# Shaping a minibinder for a CBU_0592 family membrane protein

A lone tryptophan stands out among the tyrosines, aliphatic side chains and aspartates of this largely helical site on a CBU_0592 family membrane protein from Pseudomonadota. The binder has 80 residues, forming two helices joined by a loop.

Target sequence: MDTFYGIERSTILDFAGLTGVVFYIGSYAGLQTGLLKGNGYAYTIFNLLAAGLVLLSLTNDFNLSSAIIQATWIGISIIGLTRVGYLNAVTRLNAEEAYLIKEKLPGMPKPMARKFFNAGVWLDAEIGTTVASEGSPVGALYFLSDGETSVTIGDEHIGTSKPATFIGEMTCFDAAPATATVTVSKPARFFRIGTESLNMLCRKDSDLKMLLENSLAADTRLKLVEANAQITGKTQAH

Starting binder: SELEEELKELKEKLEKLEEKAYDIAVEVFRIQLFNPPDENDEIPLPIQKLMIESAMTQLEIRAVKRKIRKVKKEIEEEEQ

The two are predicted to dock like this:
């Protein structure tokens, strides 16, 4: 008997299978439009639902090859979700790392942040230490966590950098020459990540690359706004 | 008879669809074997397309199996 309380089981299973196809096509469209990431949480959930619905549709008209592929896909999806959930639950960031993420990389997942911080080092620098020399490669990205730096172009003092500022953000990916000399003016705490390590991380993880590039662009915008305000302030002072 | 010829054609179509489902499964498994999941790797678009084809093939198989049962029932009724 293929009926259940006036609803034909075959019709329900046809809807389940069709819905599964819609989820698979929707996942494909999401990948093509950039709305979904192929290793992302949402994409994995959509494919888990799709595989489950298609597998459900097999219960009446079993096909071994189709059942194996759907069950395998469900298994891989569950392993992937469990791994991501586990890593998010057990990954720890210390206070300095959390400060950098809060200030510059909000929304970065903890496992991704752990990889980022593992690729660099935390440093203390005394007054007079040169972080970047104008015209010389910086070779790294620095985050000023505490202290102060002085920025000089030629012999002219341009300003100071305060905590929660990147240094070398315009040149960190290609080791291009620094546009200014940056010298520690108060005992400072930095996070440093070298150009090679930075490029390797970005090649391996396009989501990390996008988050980092967005943060560096936002930092550049803030520095331009502050520079414009200083220029405007000088003009208005007269 | 006309019904028996239709049944034969439907069974041949079912066999081809099941063969297609098997070939898709082998191809997905082969790709996954040589490209195991990694946290930094995205699932290749070819696998997603194969999963769509697998799901659609399963819907076709269901439709053909229903038709085969219907034709078999009609043949039984004709033999009355």
């Amino acid at each position: 008997m293929d009926t259940f309380y006036g609803i034909e089981r075959s019709t329900i299973l046809d809807f389940a299978g069709l819905t599964g196809v819609v989820f698979y096509i929707g996942s494909y469209a999401g990948l093509q439009t950039g709305l979904l990431k192929g290793n992302g949480y949402a994409y994995t959930i959509f494919n888990l639902l799709a595989a489950g619905l298609v597998l459900l549709s097999l219960t009446n008209d079993f096909n071994l090859s189709s059942a194996i592929i759907q069950a395998t896909w469900i298994g891989i999806s569950i392993i992937g979700l469990t791994r991501v959930g586990y890593l998010n639950a057990v990954t720890r960031l210390n206070a300095e790392e959390a400060y950098l993420i809060k200030e510059k990389l909000p929304g970065m997942p903890k496992p991704m942040a752990r990889k980022f911080f593992n690729a660099g080092v935390w440093l203390d620098a005394e007054i007079g230490t040169t972080v970047a020399s104008e015209g010389s490669p910086v070779g790294a990205l620095y985050f000023l966590s505490d202290g102060e730096t002085s920025v000089t172009i030629g012999d002219e003092h341009i300003g100071t950098s305060k905590p929660a500022t990147f240094i070398g953000e315009m040149t960190c990916f290609d080791a291009a020459p620094a546009t200014a000399t940056v010298t520690v003016s108060k005992p400072a705490r930095f996070f440093r990540i070298g150009t090679e390590s930075l490029n390797m991380l970005c090649r391996k993880d396009s989501d990390l690359k996008m988050l980092l590039e967005n943060s560096l662009a936002a930092d550049t915008r803030l520095k331009l706004v502050e520079a414009n305000a200083q220029i405007t302030g000088k003009t208005q002072a007269h | 008879s006309e019904l028996e010829e239709e049944l034969k054609e439907l069974k041949e179509k079912l066999e081809k669809l099941e063969e297609k489902a098997y070939d898709i499964a082998v191809e997905v498994f082969r790709i996954q074997l040589f490209n195991p999941p990694d946290e930094n790797d995205e699932i290749p678009l070819p696998i997603q397309k194969l999963m769509i084809e697998s799901a659609m093939t399963q819907l076709e198989i269901r439709a053909v199996k229903r038709k085969i049962r219907k034709v078999k029932k009609e043949i039984e009724e004709e033999e009355q």

All structures and binding outcomes here are computer predictions, not measurements.

Each step alters the parent sequence, meaning the best design so far. Swapped residues belong to the binder, and the partners they touch belong to the target.

## Step 1

Binder Leu45 touches target Tyr28 and Leu31, while Arg62 forms salt bridges with Asp14 and Asp61. What does p.Leu45Tyr + p.Arg62His do?

Prediction: Binding weakens, and no reliable complex emerges. Histidine, shorter and mostly neutral, may serve the aspartates poorly, but either swap could be responsible.

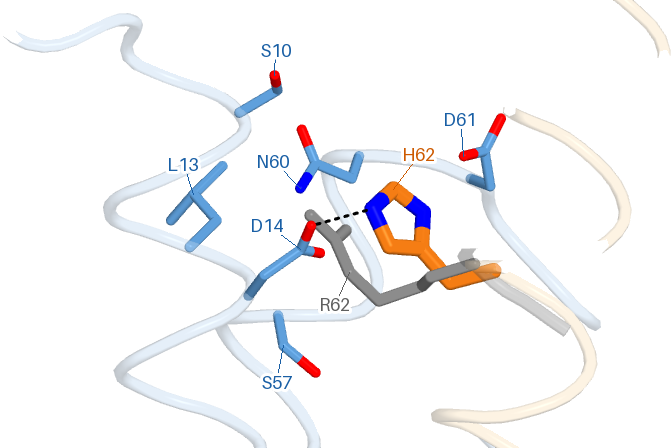
p.Arg62His near target Asp14 and Asp61, with the old side chain gray, the new one orange and target residues blue. These views use one predicted model apiece and draw its polar contacts as dashes; the text follows the consensus of the predictions, so the two can differ.

## Step 2

Ala55, in the second helix, rests against Tyr24 and Val54, and Arg62 pairs with the aspartates. How does p.Ala55Val + p.Arg62Asn fare?

Prediction: It is expected to bind worse, and its placement is uncertain. Valine may crowd the interface, and asparagine cannot supply arginine's charge.

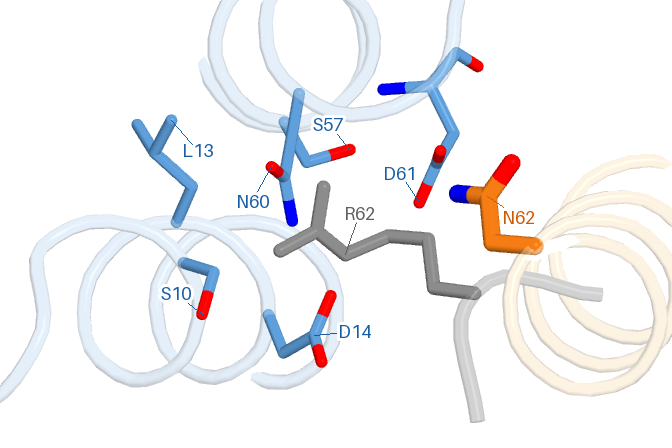
p.Arg62Asn near target Asp14, Ser57 and Asp61.

## Step 3

Binder Gln32, in the first helix, lies against Trp73, and Ala55 meets Tyr24 and Val54. What follows from p.Gln32Glu + p.Ala55Gly?

Prediction: Binding is essentially unchanged, so the parent sequence stays. Glu32 only grazes Trp73, as Gly55 does Val21 and Val54, suggesting that neither original contact is essential.

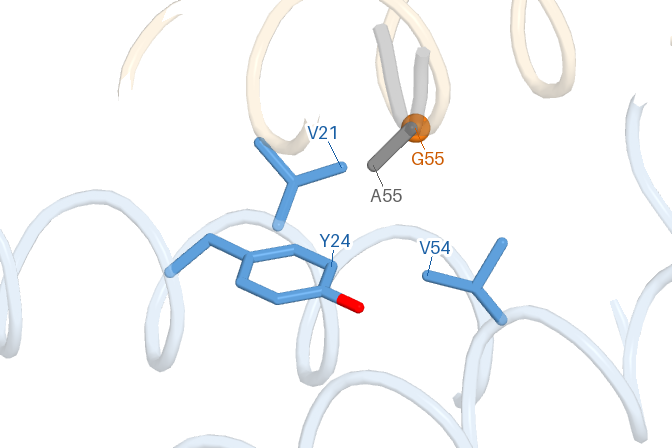
p.Ala55Gly beside target Val21, Tyr24 and Val54.

## Step 4

Pro44, early in the second helix, has no lasting partner, whereas Ala55 touches Tyr24 and Val54. What about p.Pro44Leu + p.Ala55Gly?

Prediction: A large predicted gain makes this the parent sequence. Leu44 settles against Gly38 and Tyr43, and binder Gln48 adds contact with Ser27. Since Gly55 also appears in the neutral step 3, leucine's nonpolar packing is the likelier cause, although it is not tested alone.

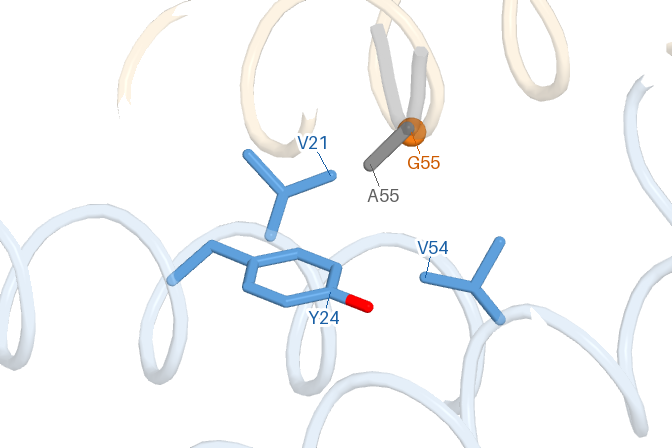
p.Ala55Gly with target Val21, Tyr24 and Val54.

## Step 5

Loop residue Glu39 brushes Asn39 and Lys204, Leu44 meets Gly38 and Tyr43, and Leu59 covers Gly17 and Leu18. What does p.Glu39Pro + p.Leu44Ile + p.Leu59Glu bring?

Prediction: The swaps are predicted to weaken binding greatly. Pro39 has no steady partner, while Ile44 keeps leucine's partners and adds Leu31. Glu59 puts negative charge on a nonpolar patch near Asp14, plausibly the main cost, and binder Arg62 loses its bridge to Asp61.

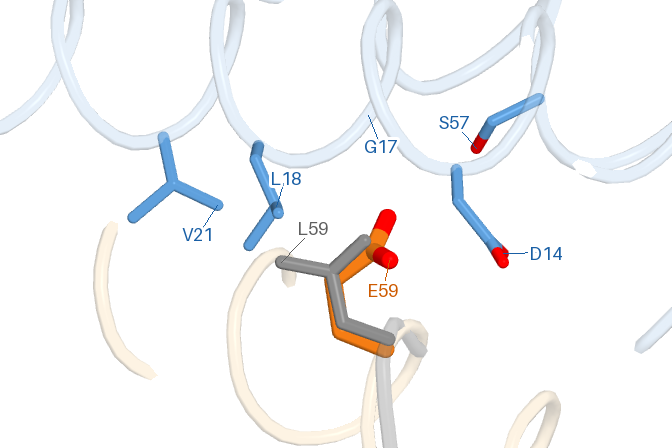
p.Leu59Glu near target Asp14, Gly17 and Leu18.

## Step 6

Gln48 hydrogen-bonds to Tyr43, Asn47 and the Tyr24 backbone. Ile52 sits among Tyr24, Ile25 and Tyr28, and Arg66 pairs with Asp14. How does p.Gln48Asp + p.Ile52Val + p.Arg66Ala compare?

Prediction: Binding is far worse, with no dependable bound arrangement. Every side chain shortens, and aspartate probably cannot reproduce glutamine's hydrogen bonds, though the effects cannot be separated.

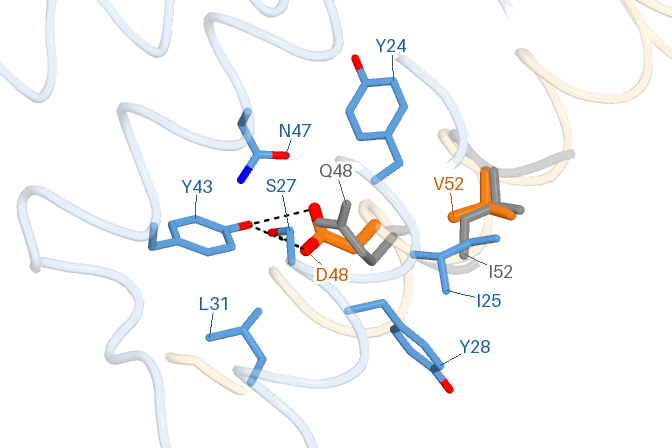
p.Gln48Asp + p.Ile52Val among target Tyr24, Tyr28, Tyr43 and Asn47.

## Step 7

Asp41 hydrogen-bonds to the Gly38 backbone, and Leu45 contacts target Tyr28, Leu31 and Gln32. What happens with p.Asp41Gln + p.Leu45Ile?

Prediction: Binding holds level, and neither swap is kept. Gln41 lies against Lys37 and Gly38, while Ile45 retains leucine's partners, suggesting that either aliphatic shape fits.

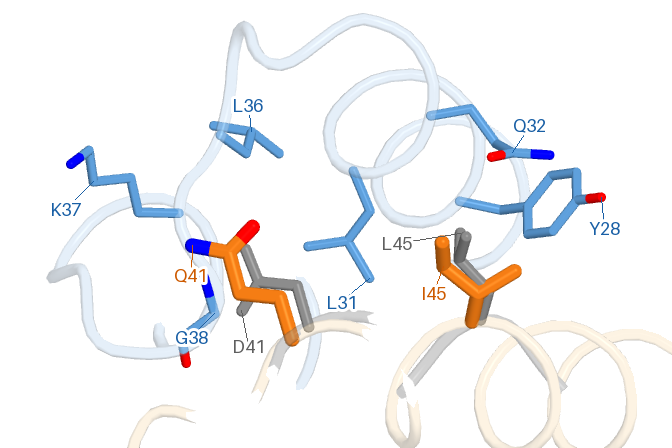
p.Asp41Gln + p.Leu45Ile near target Tyr28, Leu31, Lys37 and Gly38.

## Step 8

Leu44 leans on Gly38 and Tyr43, and Arg69 forms a salt bridge with Asp61. What is the effect of p.Leu44Lys + p.Arg69Gln?

Prediction: The predicted loss is large. Lys44 keeps those neighbours and hydrogen-bonds to the Gly38 backbone, but Gln69 disengages. Partly burying a charge, losing the bridge, or both may explain it.

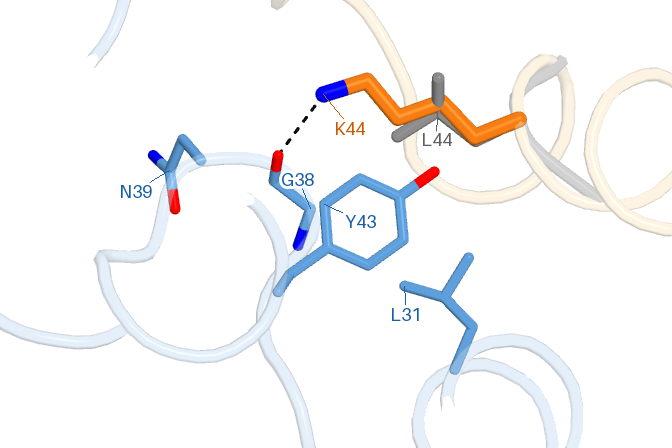
p.Leu44Lys beside target Gly38 and Tyr43.

## Step 9

Ile47 touches Trp73, and Ile52 nestles among Tyr24, Ile25 and Tyr28. How does p.Ile47Met + p.Ile52Phe fare?

Prediction: It is predicted to bind worse. Met47 still meets Trp73, while Phe52 trades Tyr28 for Val21, and binder Asp41 loses its bond to Gly38. The bulky ring may shift how the helix sits.

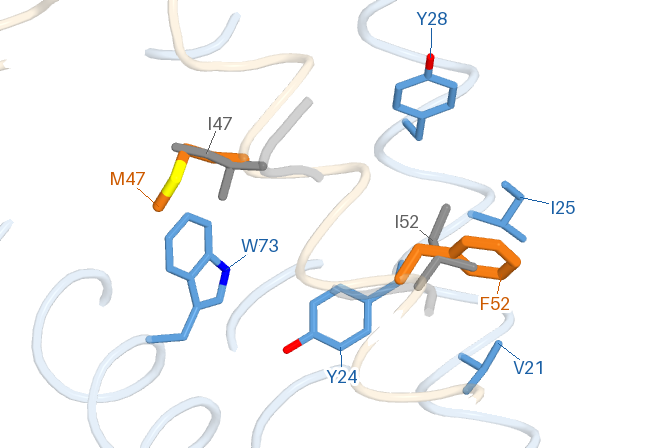
p.Ile47Met + p.Ile52Phe with target Val21, Tyr24, Tyr28 and Trp73.

## Step 10

Glu39 skims Asn39 and Lys204, and Arg69 pairs with Asp61. What does p.Glu39Asp + p.Arg69Thr do?

Prediction: Binding weakens. Asp39 hardly reaches Asn39, Thr69 has no stable partner, and binder Lys65 loses its hydrogen bond to the Phe62 backbone. Together with step 8, this suggests that Arg69's bridge is useful.

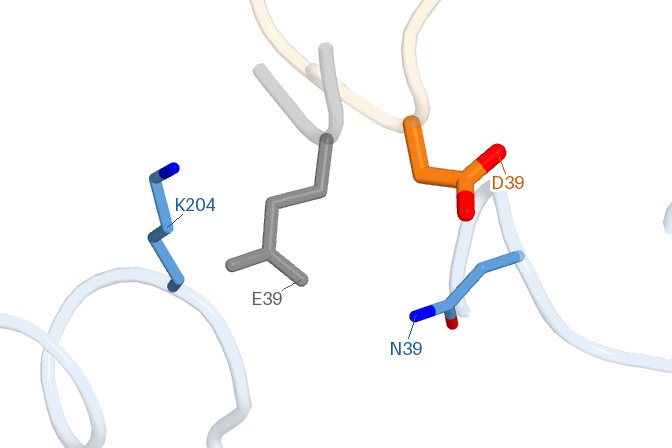
p.Glu39Asp near target Asn39 and Lys204.

## Step 11

Met51 spans Tyr24, Ile69 and Trp73, Met56 touches Val21, and Ile61 meets Asn63. What comes of p.Met51Leu + p.Met56Phe + p.Ile61Ser?

Prediction: The result is a predicted loss. Phe56 adds Ile25, but Leu51 misses Ile69 and Ser61 leaves Asn63. The lost packing may outweigh what the ring adds.

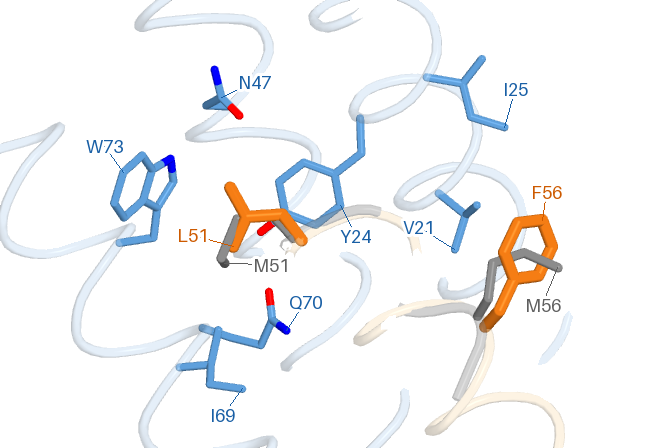
p.Met51Leu + p.Met56Phe among target Val21, Ile25, Ile69 and Trp73.

## Step 12

Leu45 lies against target Tyr28, Leu31 and Gln32, and Arg66 bridges to Asp14. What about p.Leu45Asp + p.Arg66Ala?

Prediction: Modelled binding falls sharply, leaving no trustworthy complex to inspect. A carboxylate probably suits this largely nonpolar patch poorly, though removing Arg66 could contribute.

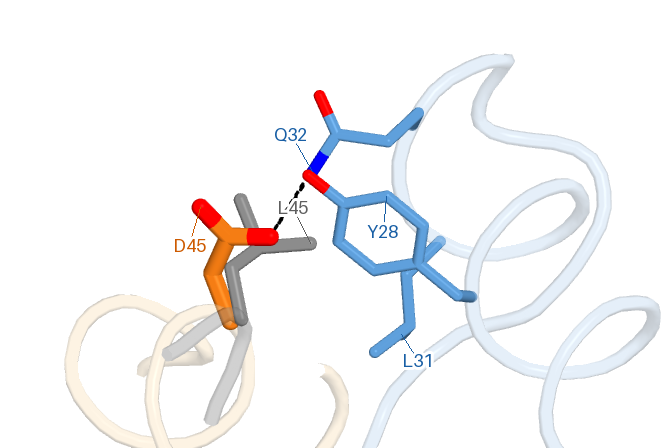
p.Leu45Asp beside target Tyr28, Leu31 and Gln32.

## Step 13

Ala25, in the first helix, touches Ile69, loop residue Pro37 has no regular partner, and Ser54 hydrogen-bonds to Gln70. How does p.Ala25Met + p.Pro37Leu + p.Ser54Ala compare?

Prediction: The set is predicted to strengthen binding and joins the parent sequence. Met25 stretches across Ser65, Ile68 and Ile69, Ala54 and binder Ile24 also meet Ile69, and Leu37 grazes Ile79. Broader nonpolar cover around Ile69 plausibly repays the lost hydrogen bond.

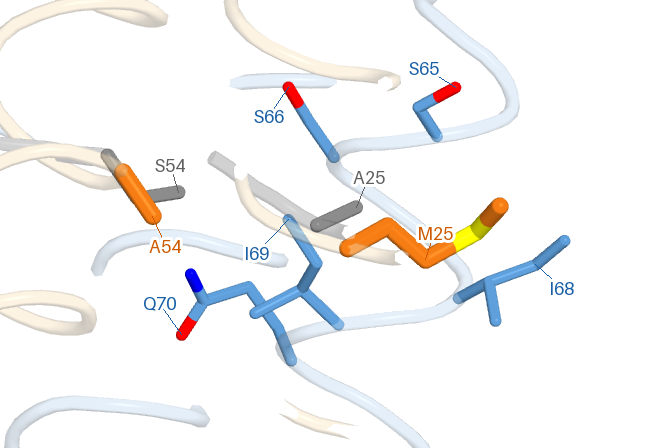
p.Ala25Met + p.Ser54Ala near target Ser65, Ile68, Ile69 and Gln70.

## Step 14

Glu39 now touches Asn39 and bridges to Arg83, while Lys65 contacts Asp61 and hydrogen-bonds to the Phe62 backbone. What follows from p.Glu39Thr + p.Lys65Gly?

Prediction: There is a predicted gain, and both swaps carry forward. Thr39 rests against Gly38 and Asn39, while Gly65 scarcely reaches Asp61. With polar interactions lost, the contacts do not readily explain the improvement.

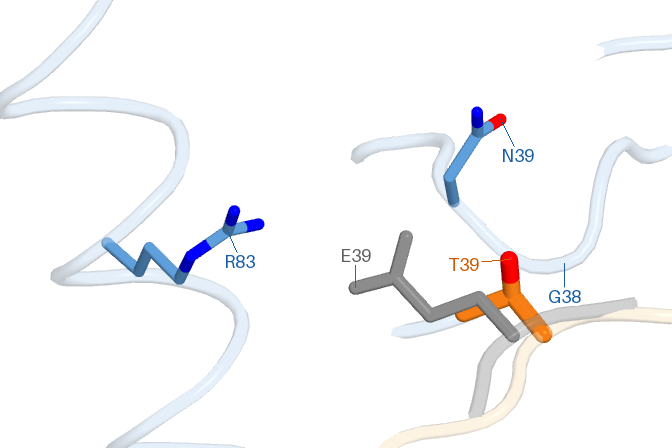
p.Glu39Thr with target Gly38, Asn39 and Arg83.

## Step 15

Ile24 touches Ile69, while Arg62 bridges to Asp14 and Asp61 and hydrogen-bonds to Ser10 and Ser57. What does p.Ile24Leu + p.Arg62Tyr bring?

Prediction: The design is predicted to bind far worse. Leu24 only brushes Ile69, and Tyr62 lies against Asp14, Asn60 and Asp61 without arginine's polar bonds. Losing that network is the likely cause, consistent with steps 1 and 2.

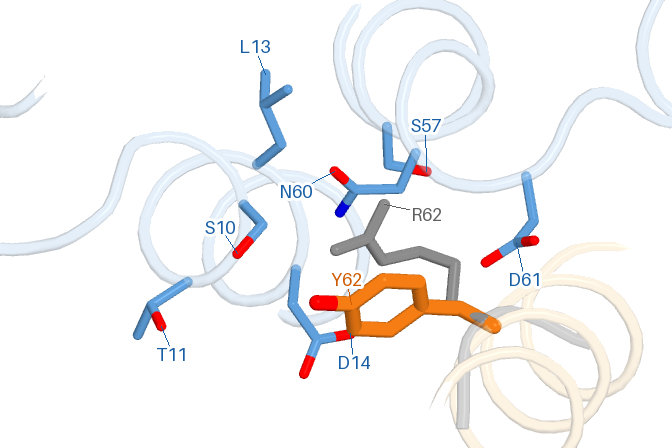
p.Arg62Tyr among target Ser10, Asp14, Asn60 and Asp61.

## Step 16

Glu19 and Glu74, on different helices, make no sustained target contact. What happens with p.Glu19Asn + p.Glu74Ala?

Prediction: Binding is about the same, and the parent sequence stands. Neither replacement engages the target, which probably explains the indifference.

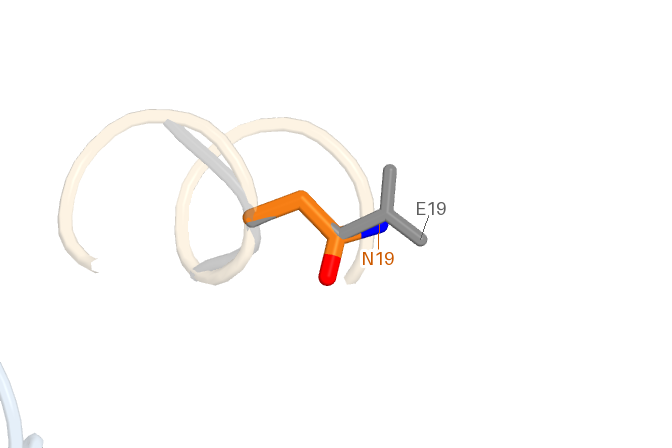
p.Glu19Asn, with no target residue near enough to draw.

## Step 17

Asp23 and Asn40 lack steady partners, while Arg66 pairs with Asp14. How does p.Asp23Asn + p.Asn40Asp + p.Arg66Glu fare?

Prediction: Binding shows no clear change, so the swaps are dropped. Asn23 and Asp40 stay unengaged. Glu66 hydrogen-bonds to Ser10, perhaps offsetting repulsion from nearby Asp61.

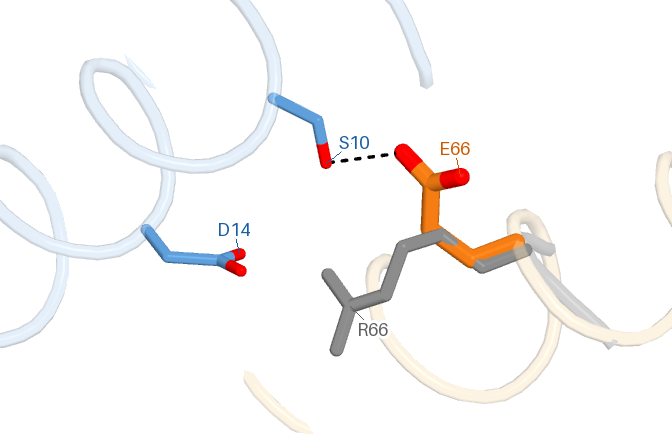
p.Arg66Glu near target Ser10 and Asp14.

## Step 18

With Asn40 again free of the target and Arg66 bridging to Asp14, what does p.Asn40Asp + p.Arg66Glu do?

Prediction: Binding stays level, and the parent sequence is retained. Asp40 finds no partner, and Glu66 bonds to Ser10 close to the like-charged Asp14. Arg66's bridge seems dispensable, pointing to the other swaps in steps 6 and 12.

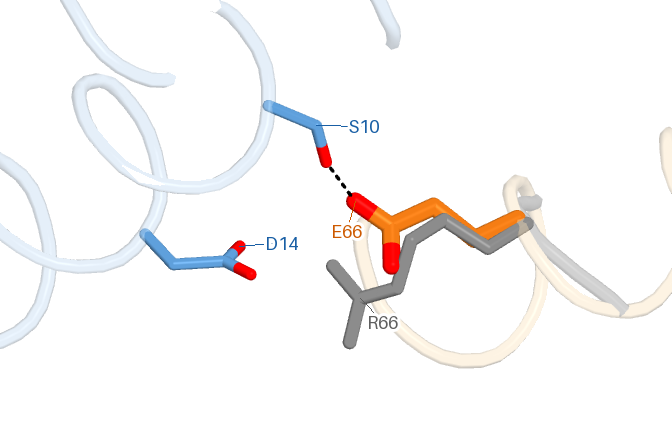
p.Arg66Glu beside target Ser10 and Asp14.

## What this target wants

The best design comes from step 14 and is predicted to bind far better than the start, with a confidently modelled interface. It carries p.Ala25Met + p.Pro37Leu + p.Glu39Thr + p.Pro44Leu + p.Ser54Ala + p.Ala55Gly + p.Lys65Gly.

Final binder: SELEEELKELKEKLEKLEEKAYDIMVEVFRIQLFNPLDTNDEILLPIQKLMIEAGMTQLEIRAVGRKIRKVKKEIEEEEQ

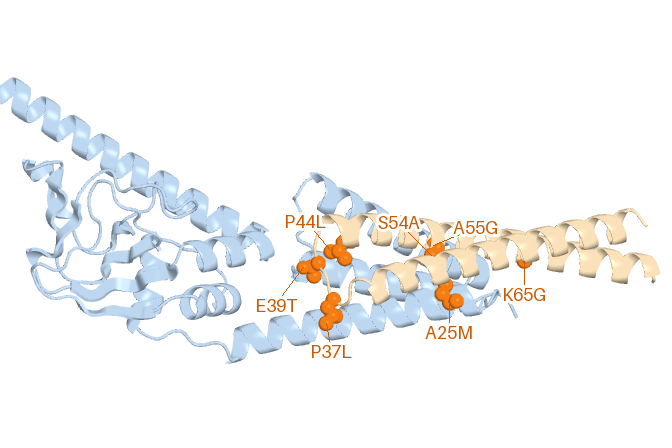
The whole final complex, with the target pale blue, the binder pale orange and side chains that differ from the start as orange spheres.

Because swaps always come in groups, each position's role is inferred. The predictions favor an aliphatic face on the binder's second helix: Leu44 against Tyr43, leucine or isoleucine at 45 and Ile52 against Tyr28, Ile47 and Met51 against Trp73, and Leu59 over Gly17 and Leu18. Binder Met25 and Ala54 extend this cover around target Ile69.

They also favor long polar side chains at particular spots: binder Gln48 bonding to Tyr43 and Asn47, Arg62 between Asp14 and Asp61, and Arg69 beside Asp61. Binder positions 55 and 65 accept glycine, and 66 tolerates charge reversal. The predictions disfavor designs that put charge at 44, 45 or 59, place an aromatic ring at 45 or 52, shorten Gln48, or replace Arg62 or Arg69.